Q: The target is a YchJ-like middle NTF2-like domain-containing protein from Sphingobacterium, and the binder is an antibody Fv, numbered sequentially along each chain.

Target: MIKANDACPCCSGSAFSECCQLIHLSPAKAQTAEALMRARYSAFATADIDFLYNTYHPTTKRFQNKNSIRQWAMENKWMQLVILKSTIHTVEFEAHYLDANMEVQVHHEKSTFKKQGELWYYVDGH

Starting design: VH: QVQLVQSGAEVKKPGSSVKVSCKASGYTFTDGFWEWVRQAPGQGLEWMGIIAPEDGYTDYNQRFKGRVTITADESTSTAYMELSSLRSEDTAVYYCARTDDTVGDILELWGQGTLVTVSS VL: DIVMTQTPLSLSVTPGQPASISCRSSQSRYVDFGRHPLHWYLQKPGQSPQLLIYEASNRASGVPDRFSGSGSGTDFTLKISRVEAEDVGVYYCMQSVQAPLTFGQGTKLEIK

This is the structural model for those sequences.
């Protein structure tokens, strides 16, 4: 388990307690799409399924299954997040993880986010 | 085991409406979604819409242009799908399916289907 | 809408031989760093659809291990390592990344 004083799994260089943990405790502290992206990556690394489920945009949330999210979070070993480019509504990144077959994956994706009220929500990736 | 039991087959005239029921039996999921999918004779599957009864959320396939209304009665564990302004191309088997946010895979539990025939 | 295209639309297979069905999505969609909300269903003659594979590669409960799913991006495959008589029916892929949920056209599998 990631401890409060450990480096944040999102690879920001800050301690977890001073980075994504603040957002896990108060989602409104994610001020940008990138901040939410980092917090969601860290939530996979810490298996915070409720944070993940509740930060899906409603159009995505209704088709998600918590057991599937939990299985995905727990079967992968999350190694590194590399942010390549951020815009207001998108984050392009590489996710590095060891999958269930013990194979290293470098997943490149452009994720889409929307703001609704004071909160950012994850939509999907391409 | 939980079963979804749907109302019986119906024959309807064009321009009328049909309301198909779907009752969950066995035990009731506390947080669940009801979805409706139809299948015209010899054709594939077409998603119609969803209801999340706990908060009243609904979403519909725009292809039906507001002709479909999905409702649920949690006290009886029953969902309903009403399709109005029926046309001959609405002849199909109508399925309900259920899932929730704590149970496995999407559209895992299906009803037996209800044939609706629209003929003049 | 996301269009799901299956190939082939029909298969005739000798029992014990492998079968492979492709599903192509009109858009590359992921959830959560490579989860693919892409599922496979079998509709046996006279029955409701039943889930075989969820999220591209996970077998549903009770599904034999001769069924496997794979793929990423826009291209997904369902494989049956050895076809049995009980596998007869129509196979559908379905995406659940966004509404409306959309199915492929179906692939009818028959035994020679």
């Amino acid at each position: 388990m990631i401890k409060a004083n450990d480096a944040c799994p999102c690879c920001s260089g800050s301690a977890f307690s001073e980075c994504c943990q603040l957002i896990h405790l108060s989602p409104a502290k994610a001020q940008t799409a990138e901040a939410l992206m980092r917090a969601r990556y860290s939530a996979f690394a810490t298996a915070d399924i409720d944070f993940l489920y509740n930060t899906y945009h409603p159009t995505t949330k209704r088709f998600q299954n918590k057991n599937s999210i939990r299985q995905w979070a727990m079967e992968n070993k999350w190694m590194q997040l590399v942010i390549l480019k951020s815009t207001i509504h998108t984050v392009e990144f590489e996710a590095h993880y060891l999958d269930a077959n013990m194979e290293v994956q470098v997943h490149h994706e452009k994720s889409t986010f929307k703001k609704q009220g004071e909160l950012w929500y994850y939509v999907d990736g391409h | 085991q939980v079963q979804l039991v749907q109302s019986g087959a119906e024959v309807k005239k064009p321009g009328s409406s049909v309301k198909v029921s779907c009752k969950a039996s066995g035990y009731t999921f506390t947080d669940g979604f009801w979805e409706w999918v139809r299948q015209a004779p010899g054709q594939g599957l077409e998603w119609m819409g969803i209801i999340a009864p706990e908060d009243g959320y609904t979403d519909y396939n725009q292809r039906f242009k507001g002709r479909v209304t999905i409702t649920a009665d949690e006290s009886t564990s029953t969902a309903y799908m009403e399709l109005s302004s029926l046309r001959s191309e609405d002849t199909a088997v109508y399925y309900c399916a259920r899932t929730d946010d704590t149970v496995g895979d999407i559209l895992e539990l299906w009803g037996q289907g209800t044939l609706v025939t629209v003929s003049s | 809408d996301i269009v799901m295209t299956q190939t082939p639309l029909s298969l005739s297979v000798t029992p014990g031989q492998p079968a492979s069905i492709s599903c192509r999505s009109s858009q590359s969609r992921y959830v959560d760093f490579g989860r693919h909300p892409l599922h496979w269903y079998l509709q046996k003659p006279g029955q409701s659809p039943q889930l075989l594979i969820y999220e591209a590669s996970n077998r549903a409960s009770g599904v034999p291990d001769r069924f496997s799913g794979s793929g990423s991006g826009t291209d997904f495959t369902l494989k049956i390592s050895r076809v049995e008589a009980e596998d007869v029916g129509v196979y559908y892929c379905m995406q659940s990344v966004q509404a409306p949920l959309t199915f492929g056209q179906g692939t009818k599998l028959e035994i020679k």

How does this design sit on the target?

A: All structures and binding effects here are computed, not measured. In light-chain CDR-L1, Asp32 forms a salt bridge with target Arg40, and Phe33 lies among hydrophobic target residues including Tyr41, Phe44, Trp78 and Phe93. Heavy-chain CDR-H2 meets target Arg62, while the CDR-H3 backbone hydrogen-bonds to target Asn65, Lys66 and Asn67.

Q: What does light-chain R29H/F33L do?

A: Predicted binding is reduced. Light-chain Arg29 pairs with target Asp124, whereas histidine finds no steady partner. The leucine rests on target Ile69 and Trp72 in a shifted pose, and light-chain Tyr30 loses its backbone bond to target Gly125. Either mutation could be responsible.

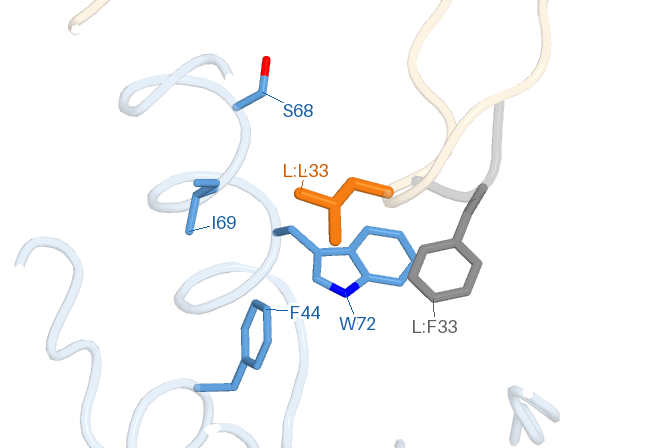
Light-chain F33L near target Ile69 and Trp72, with the old binder laid onto the new pose, the old side chain gray, the new one orange and target residues blue. Dashes in these pictures mark polar contacts in a single prediction; the text counts only contacts that most of the models share.

Q: And light-chain Y30V/V31G/D32Q?

A: This mutant is a far poorer predicted binder. The original residues touch target Arg40, Tyr56 and His107, among others. The mutant cannot be placed reliably, so its contacts offer no explanation.

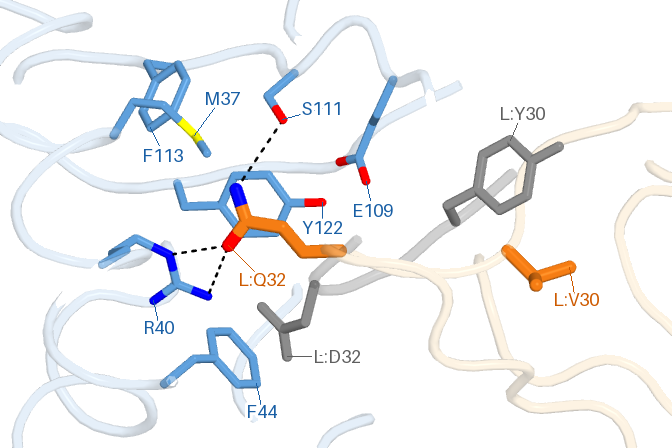
Light-chain D32Q and Y30V, with target residues including Arg40, Phe44 and Tyr122.

Q: What about heavy-chain G104A with light-chain G34R?

A: Computed binding goes down sharply. The glycine backbones hydrogen-bond to target Asn65 and His107, respectively. Added side chains may crowd or strain these loops, but the mutant's pose is too uncertain to tell.

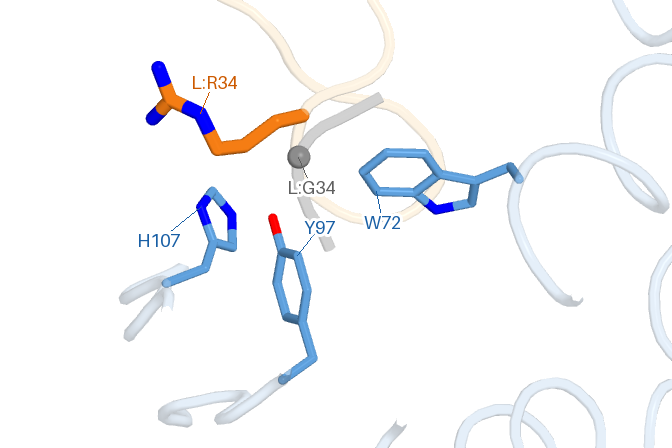
Light-chain G34R, with target Trp72, Tyr97 and His107.

Q: How does heavy-chain F33Y/T102E fare?

A: Predicted binding is improved, and this becomes the working design. The phenylalanine only grazes target Arg62; tyrosine lies against it and hydrogen-bonds to target Tyr53 and the Lys61 backbone. Where threonine has a backbone bond to target Asn67, glutamate makes a salt bridge with target Lys66. Both plausibly suit this polar, basic surface, though neither is tested alone.

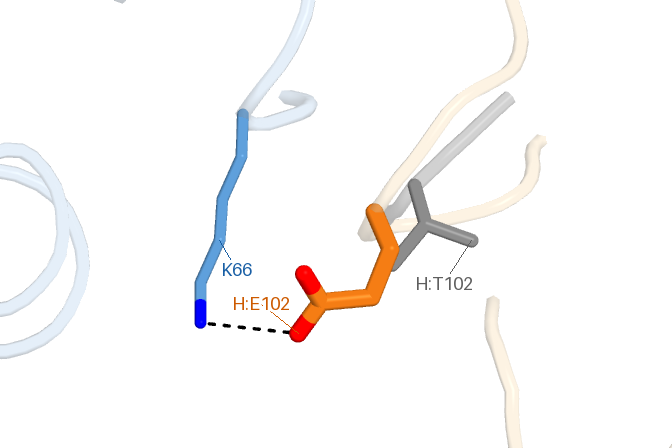
Heavy-chain T102E beside target Lys66.

Q: What happens with heavy-chain D101N and light-chain E55R?

A: The pair is predicted to be very damaging. Asparagine swaps the aspartate's contacts with target Tyr53 and Lys66 for a backbone bond to target Asn67, and heavy-chain Glu102 loses its salt bridge. The arginine gains bonds to target Ser68 and Glu75, apparently too little to compensate.

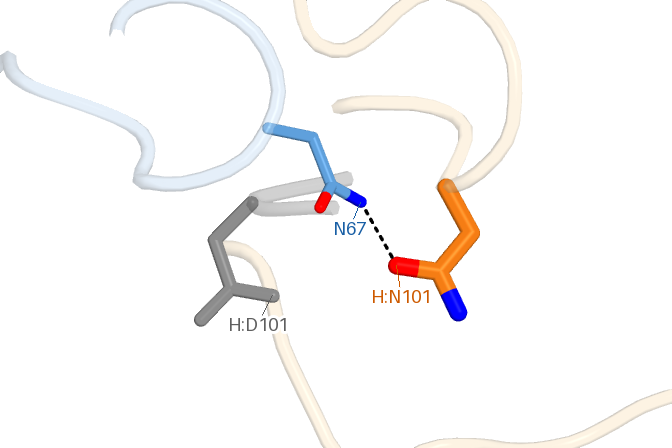
Heavy-chain D101N near target Asn67, with the old binder laid onto the new pose.

Q: And light-chain F33Y alone?

A: It is predicted to bind more tightly and joins the working design. The ring leaves target Tyr41, Trp78 and Phe93, keeps Phe44, and settles against Ile69 and Trp72, hydrogen-bonding to target Tyr56. Its hydroxyl probably favors a site with a polar partner.

The pose shifts too. Heavy-chain Glu35 and Asp55 gain salt bridges with target Arg62 and Lys61, respectively, while heavy-chain Glu102 loses its bridge to target Lys66.

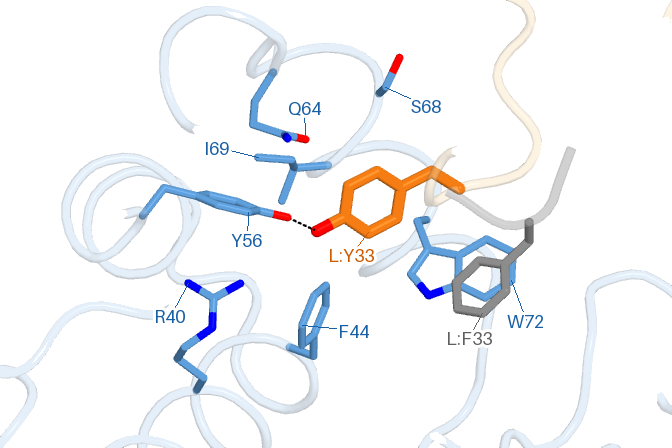
Light-chain F33Y among target Phe44, Tyr56, Ile69 and Trp72, with the old binder laid onto the new pose.

Q: What comes of heavy-chain G56D/D101E with light-chain D32Q?

A: Computed binding goes up, and all three are carried forward. In the shifted pose, light-chain Asp32 sits near target Glu109. Glutamine removes that likely repulsion and hydrogen-bonds to target Tyr56 and Tyr122. Heavy-chain Glu101 keeps the aspartate's contacts with target Tyr53 and Lys66, and heavy-chain position 56 has no steady contact either way. D32Q is a plausible contributor but is not isolated, and its earlier appearance involves different companions and a different parent pose.

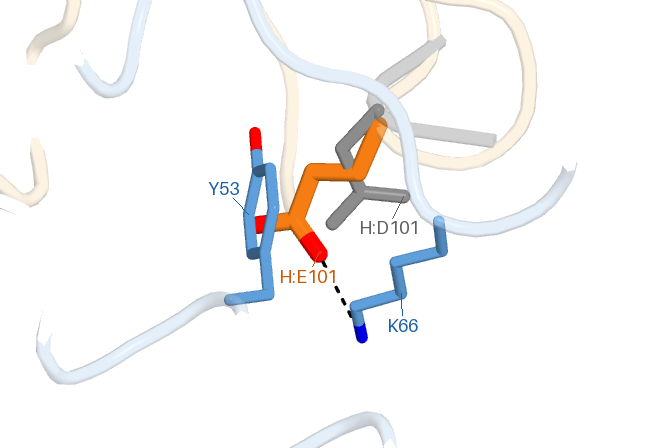
Heavy-chain D101E beside target Tyr53 and Lys66.

Q: How about heavy-chain V103Y with light-chain Y30P/A99S?

A: Predicted binding is essentially unchanged, so the working design stays. All three original residues only brush the target. The new tyrosine leans on target Asn67, proline has no steady contact, and serine skims target Phe63.

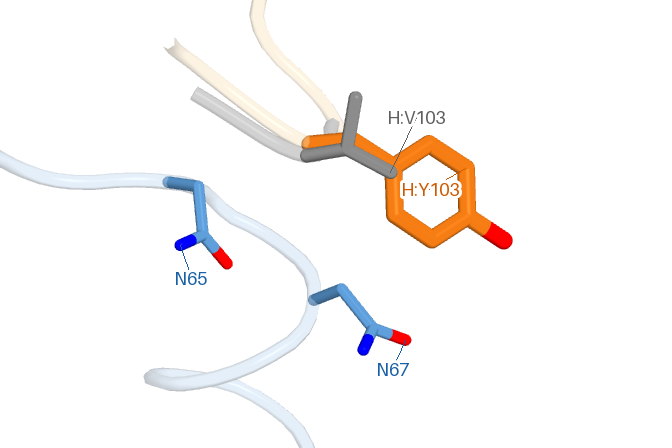
Heavy-chain V103Y near target Asn65 and Asn67.

Q: And heavy-chain D55N/D105S with light-chain Y33I?

A: This mutant is predicted to bind much more weakly. Replacing the aspartates removes salt bridges to target Lys61 and Arg62. The isoleucine lacks tyrosine's hydrogen bond to target Tyr56 and sits by target Trp78 and Phe93 as the pose shifts. Lost charge and repositioning may both matter.

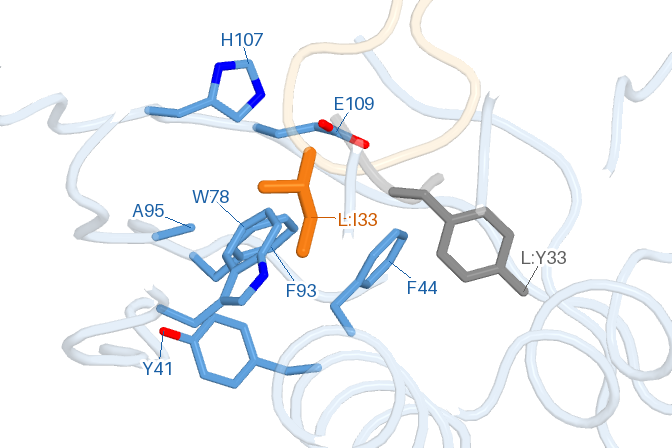
Light-chain Y33I among target Tyr41, Phe44, Trp78 and Phe93, with the old binder laid onto the new pose.

Q: What does heavy-chain T30I with light-chain A99S do?

A: The pair is predicted to be tolerated, with no clear gain, and is not kept. Heavy-chain position 30 has no lasting contact before or after, and serine, like alanine, only grazes target Arg62 and Phe63.

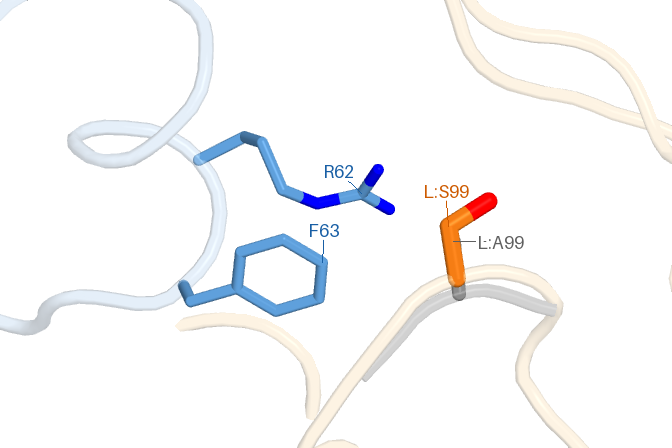
Light-chain A99S near target Arg62 and Phe63.

Q: What about heavy-chain V103H with light-chain Y30P/Y33M?

A: Predicted binding is greatly reduced. Methionine gives up the bond to target Tyr56 and lodges by target Trp78 and Phe93. The pose shifts, and heavy-chain Tyr33 and Glu35 lose contacts with target Arg62. The histidine rests on target Asn67, and the proline stays peripheral. Since Y30P and another change at heavy-chain position 103 appear in a tolerated mutant, Y33M is the likeliest cause.

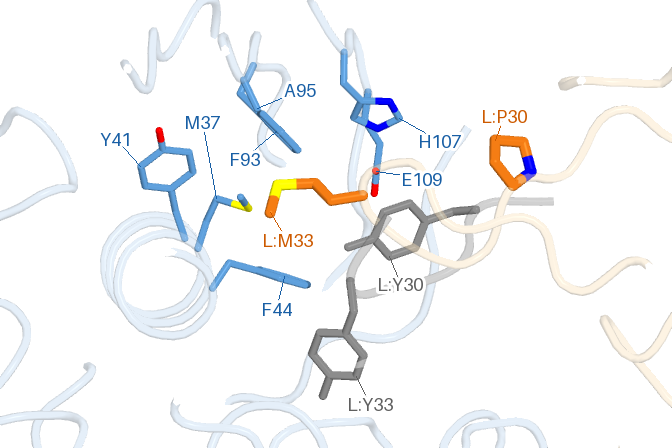
Light-chain Y33M and Y30P, with target Tyr41, Phe44, Phe93 and His107 and the old binder laid onto the new pose.

Q: And heavy-chain D55Q by itself?

A: It is a poorer predicted binder. Glutamine still touches target Pro58 but loses the aspartate's packing and salt bridge with target Lys61, suggesting that the negative charge is useful here.

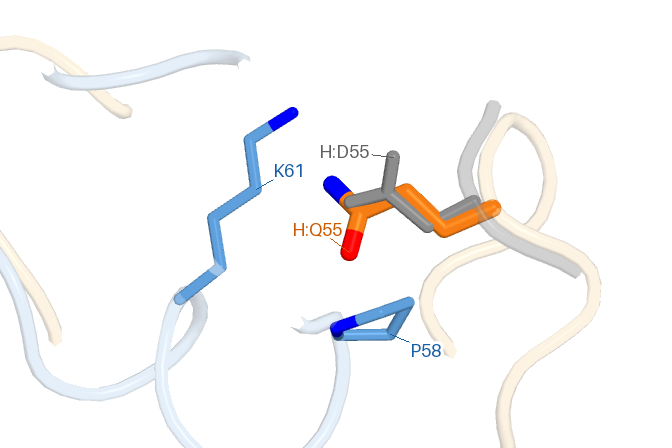
Heavy-chain D55Q beside target Pro58 and Lys61.

Q: How does heavy-chain E102D with light-chain L101K fare?

A: Computed binding goes down steeply. Aspartate keeps the backbone bonds to target Asn67 but seems too short for the salt bridge that glutamate now makes with target Arg70. The lysine presses on target Phe63, which leucine only skims, while heavy-chain Glu35 and Asp105 lose their bridges to target Arg62. The added positive charge may disturb that network.

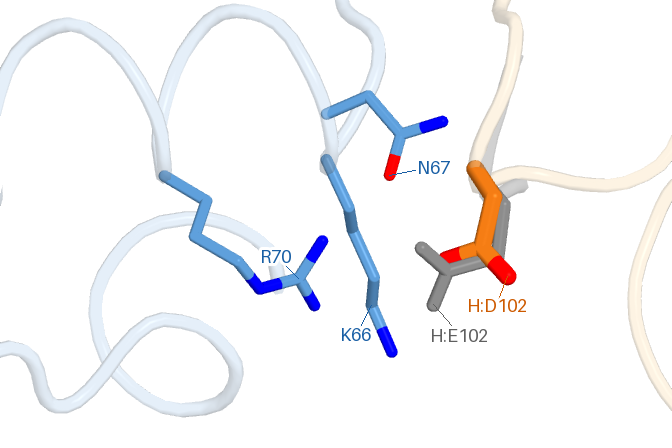
Heavy-chain E102D with target Lys66, Asn67 and Arg70.

Q: What happens with heavy-chain Y33F/E35R/E102Y?

A: The result is a much poorer predicted binder. Phenylalanine loses the hydrogen bond to target Tyr53, and the new tyrosine loses the bridge to target Arg70. Arginine replaces a salt bridge to target Arg62 with a bond to its backbone, probably bringing like charges together. Their separate costs are unknown.

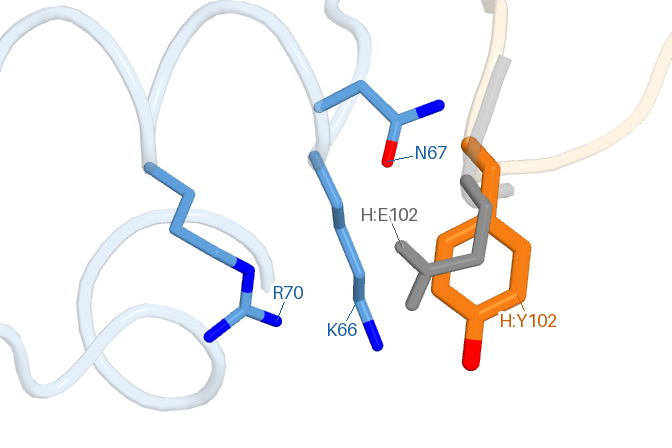
Heavy-chain E102Y with target Lys66, Asn67 and Arg70.

Q: And heavy-chain Y33Q/D105W with light-chain E55H?

A: This combination is predicted to be strongly damaging. Glutamine hydrogen-bonds to target Arg62 instead of Tyr53, and tryptophan lies against target Arg62 and Phe63. That arginine loses salt bridges from heavy-chain positions 35, 59 and 105, which a new bridge from heavy-chain Asp55 apparently cannot offset. The histidine, like the glutamate it replaces, hardly reaches target Asn65.

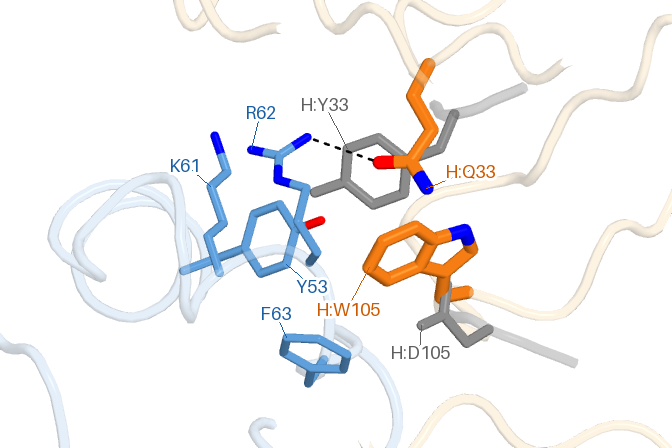
Heavy-chain D105W and Y33Q, with target Tyr53, Lys61, Arg62 and Phe63.

Q: What about heavy-chain E102I with light-chain Q32Y/Q98Y?

A: It is predicted to bind far more weakly. Isoleucine retains backbone bonding but cannot form the salt bridge with target Arg70. Light-chain Tyr32 keeps a bond to target Tyr122 and trades target Tyr56 for Glu109 and Gly125, while light-chain position 98 remains marginal. Every mutant replacing heavy-chain Glu102 loses the Arg70 bridge and fares badly, which implicates it without isolating it.

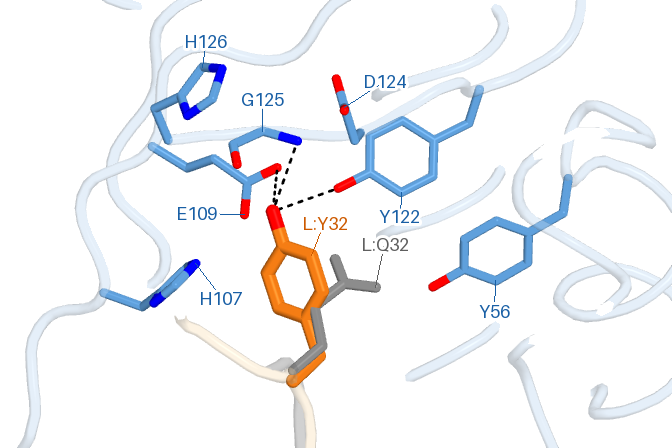
Light-chain Q32Y among target Tyr56, Glu109, Tyr122 and Gly125.

Q: Which design is best overall?

A: The one carrying heavy-chain F33Y/G56D/D101E/T102E and light-chain D32Q/F33Y. It is a far better predicted binder than the start, with a confidently modelled interface.

Its sequence: VH: QVQLVQSGAEVKKPGSSVKVSCKASGYTFTDGYWEWVRQAPGQGLEWMGIIAPEDDYTDYNQRFKGRVTITADESTSTAYMELSSLRSEDTAVYYCARTDEEVGDILELWGQGTLVTVSS VL: DIVMTQTPLSLSVTPGQPASISCRSSQSRYVQYGRHPLHWYLQKPGQSPQLLIYEASNRASGVPDRFSGSGSGTDFTLKISRVEAEDVGVYYCMQSVQAPLTFGQGTKLEIK

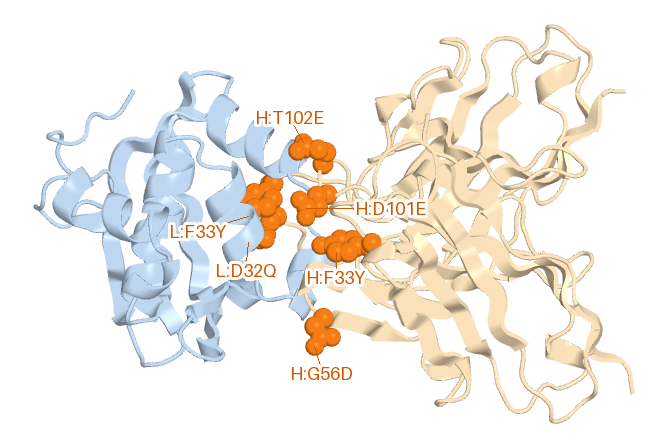
The whole final complex, with the target pale blue, the binder pale orange and side chains that differ from the start as orange spheres.

Q: What does this target want from a binder?

A: The predictions favor acidic side chains facing its basic surface. Heavy-chain Glu35, Asp59 and Asp105 surround target Arg62, while heavy-chain Asp55, Glu101 and Glu102 pair with target Lys61, Lys66 and Arg70, respectively.

They also favor tyrosine at position 33 of both chains, combining ring packing with a hydrogen bond, to target Tyr53 from the heavy chain and to target Tyr56 from the light chain. Neutral, polar glutamine appears to suit light-chain position 32, where aspartate sits close to acidic target Glu109.

Peripheral sites such as heavy-chain position 30 and light-chain position 99 tolerate the changes tried. The predictions argue against neutralizing the paired acids, shortening heavy-chain Glu102, adding positive charge near target Arg62, or putting a non-aromatic hydrophobic residue at light-chain position 33, though most of that evidence comes from combined mutations.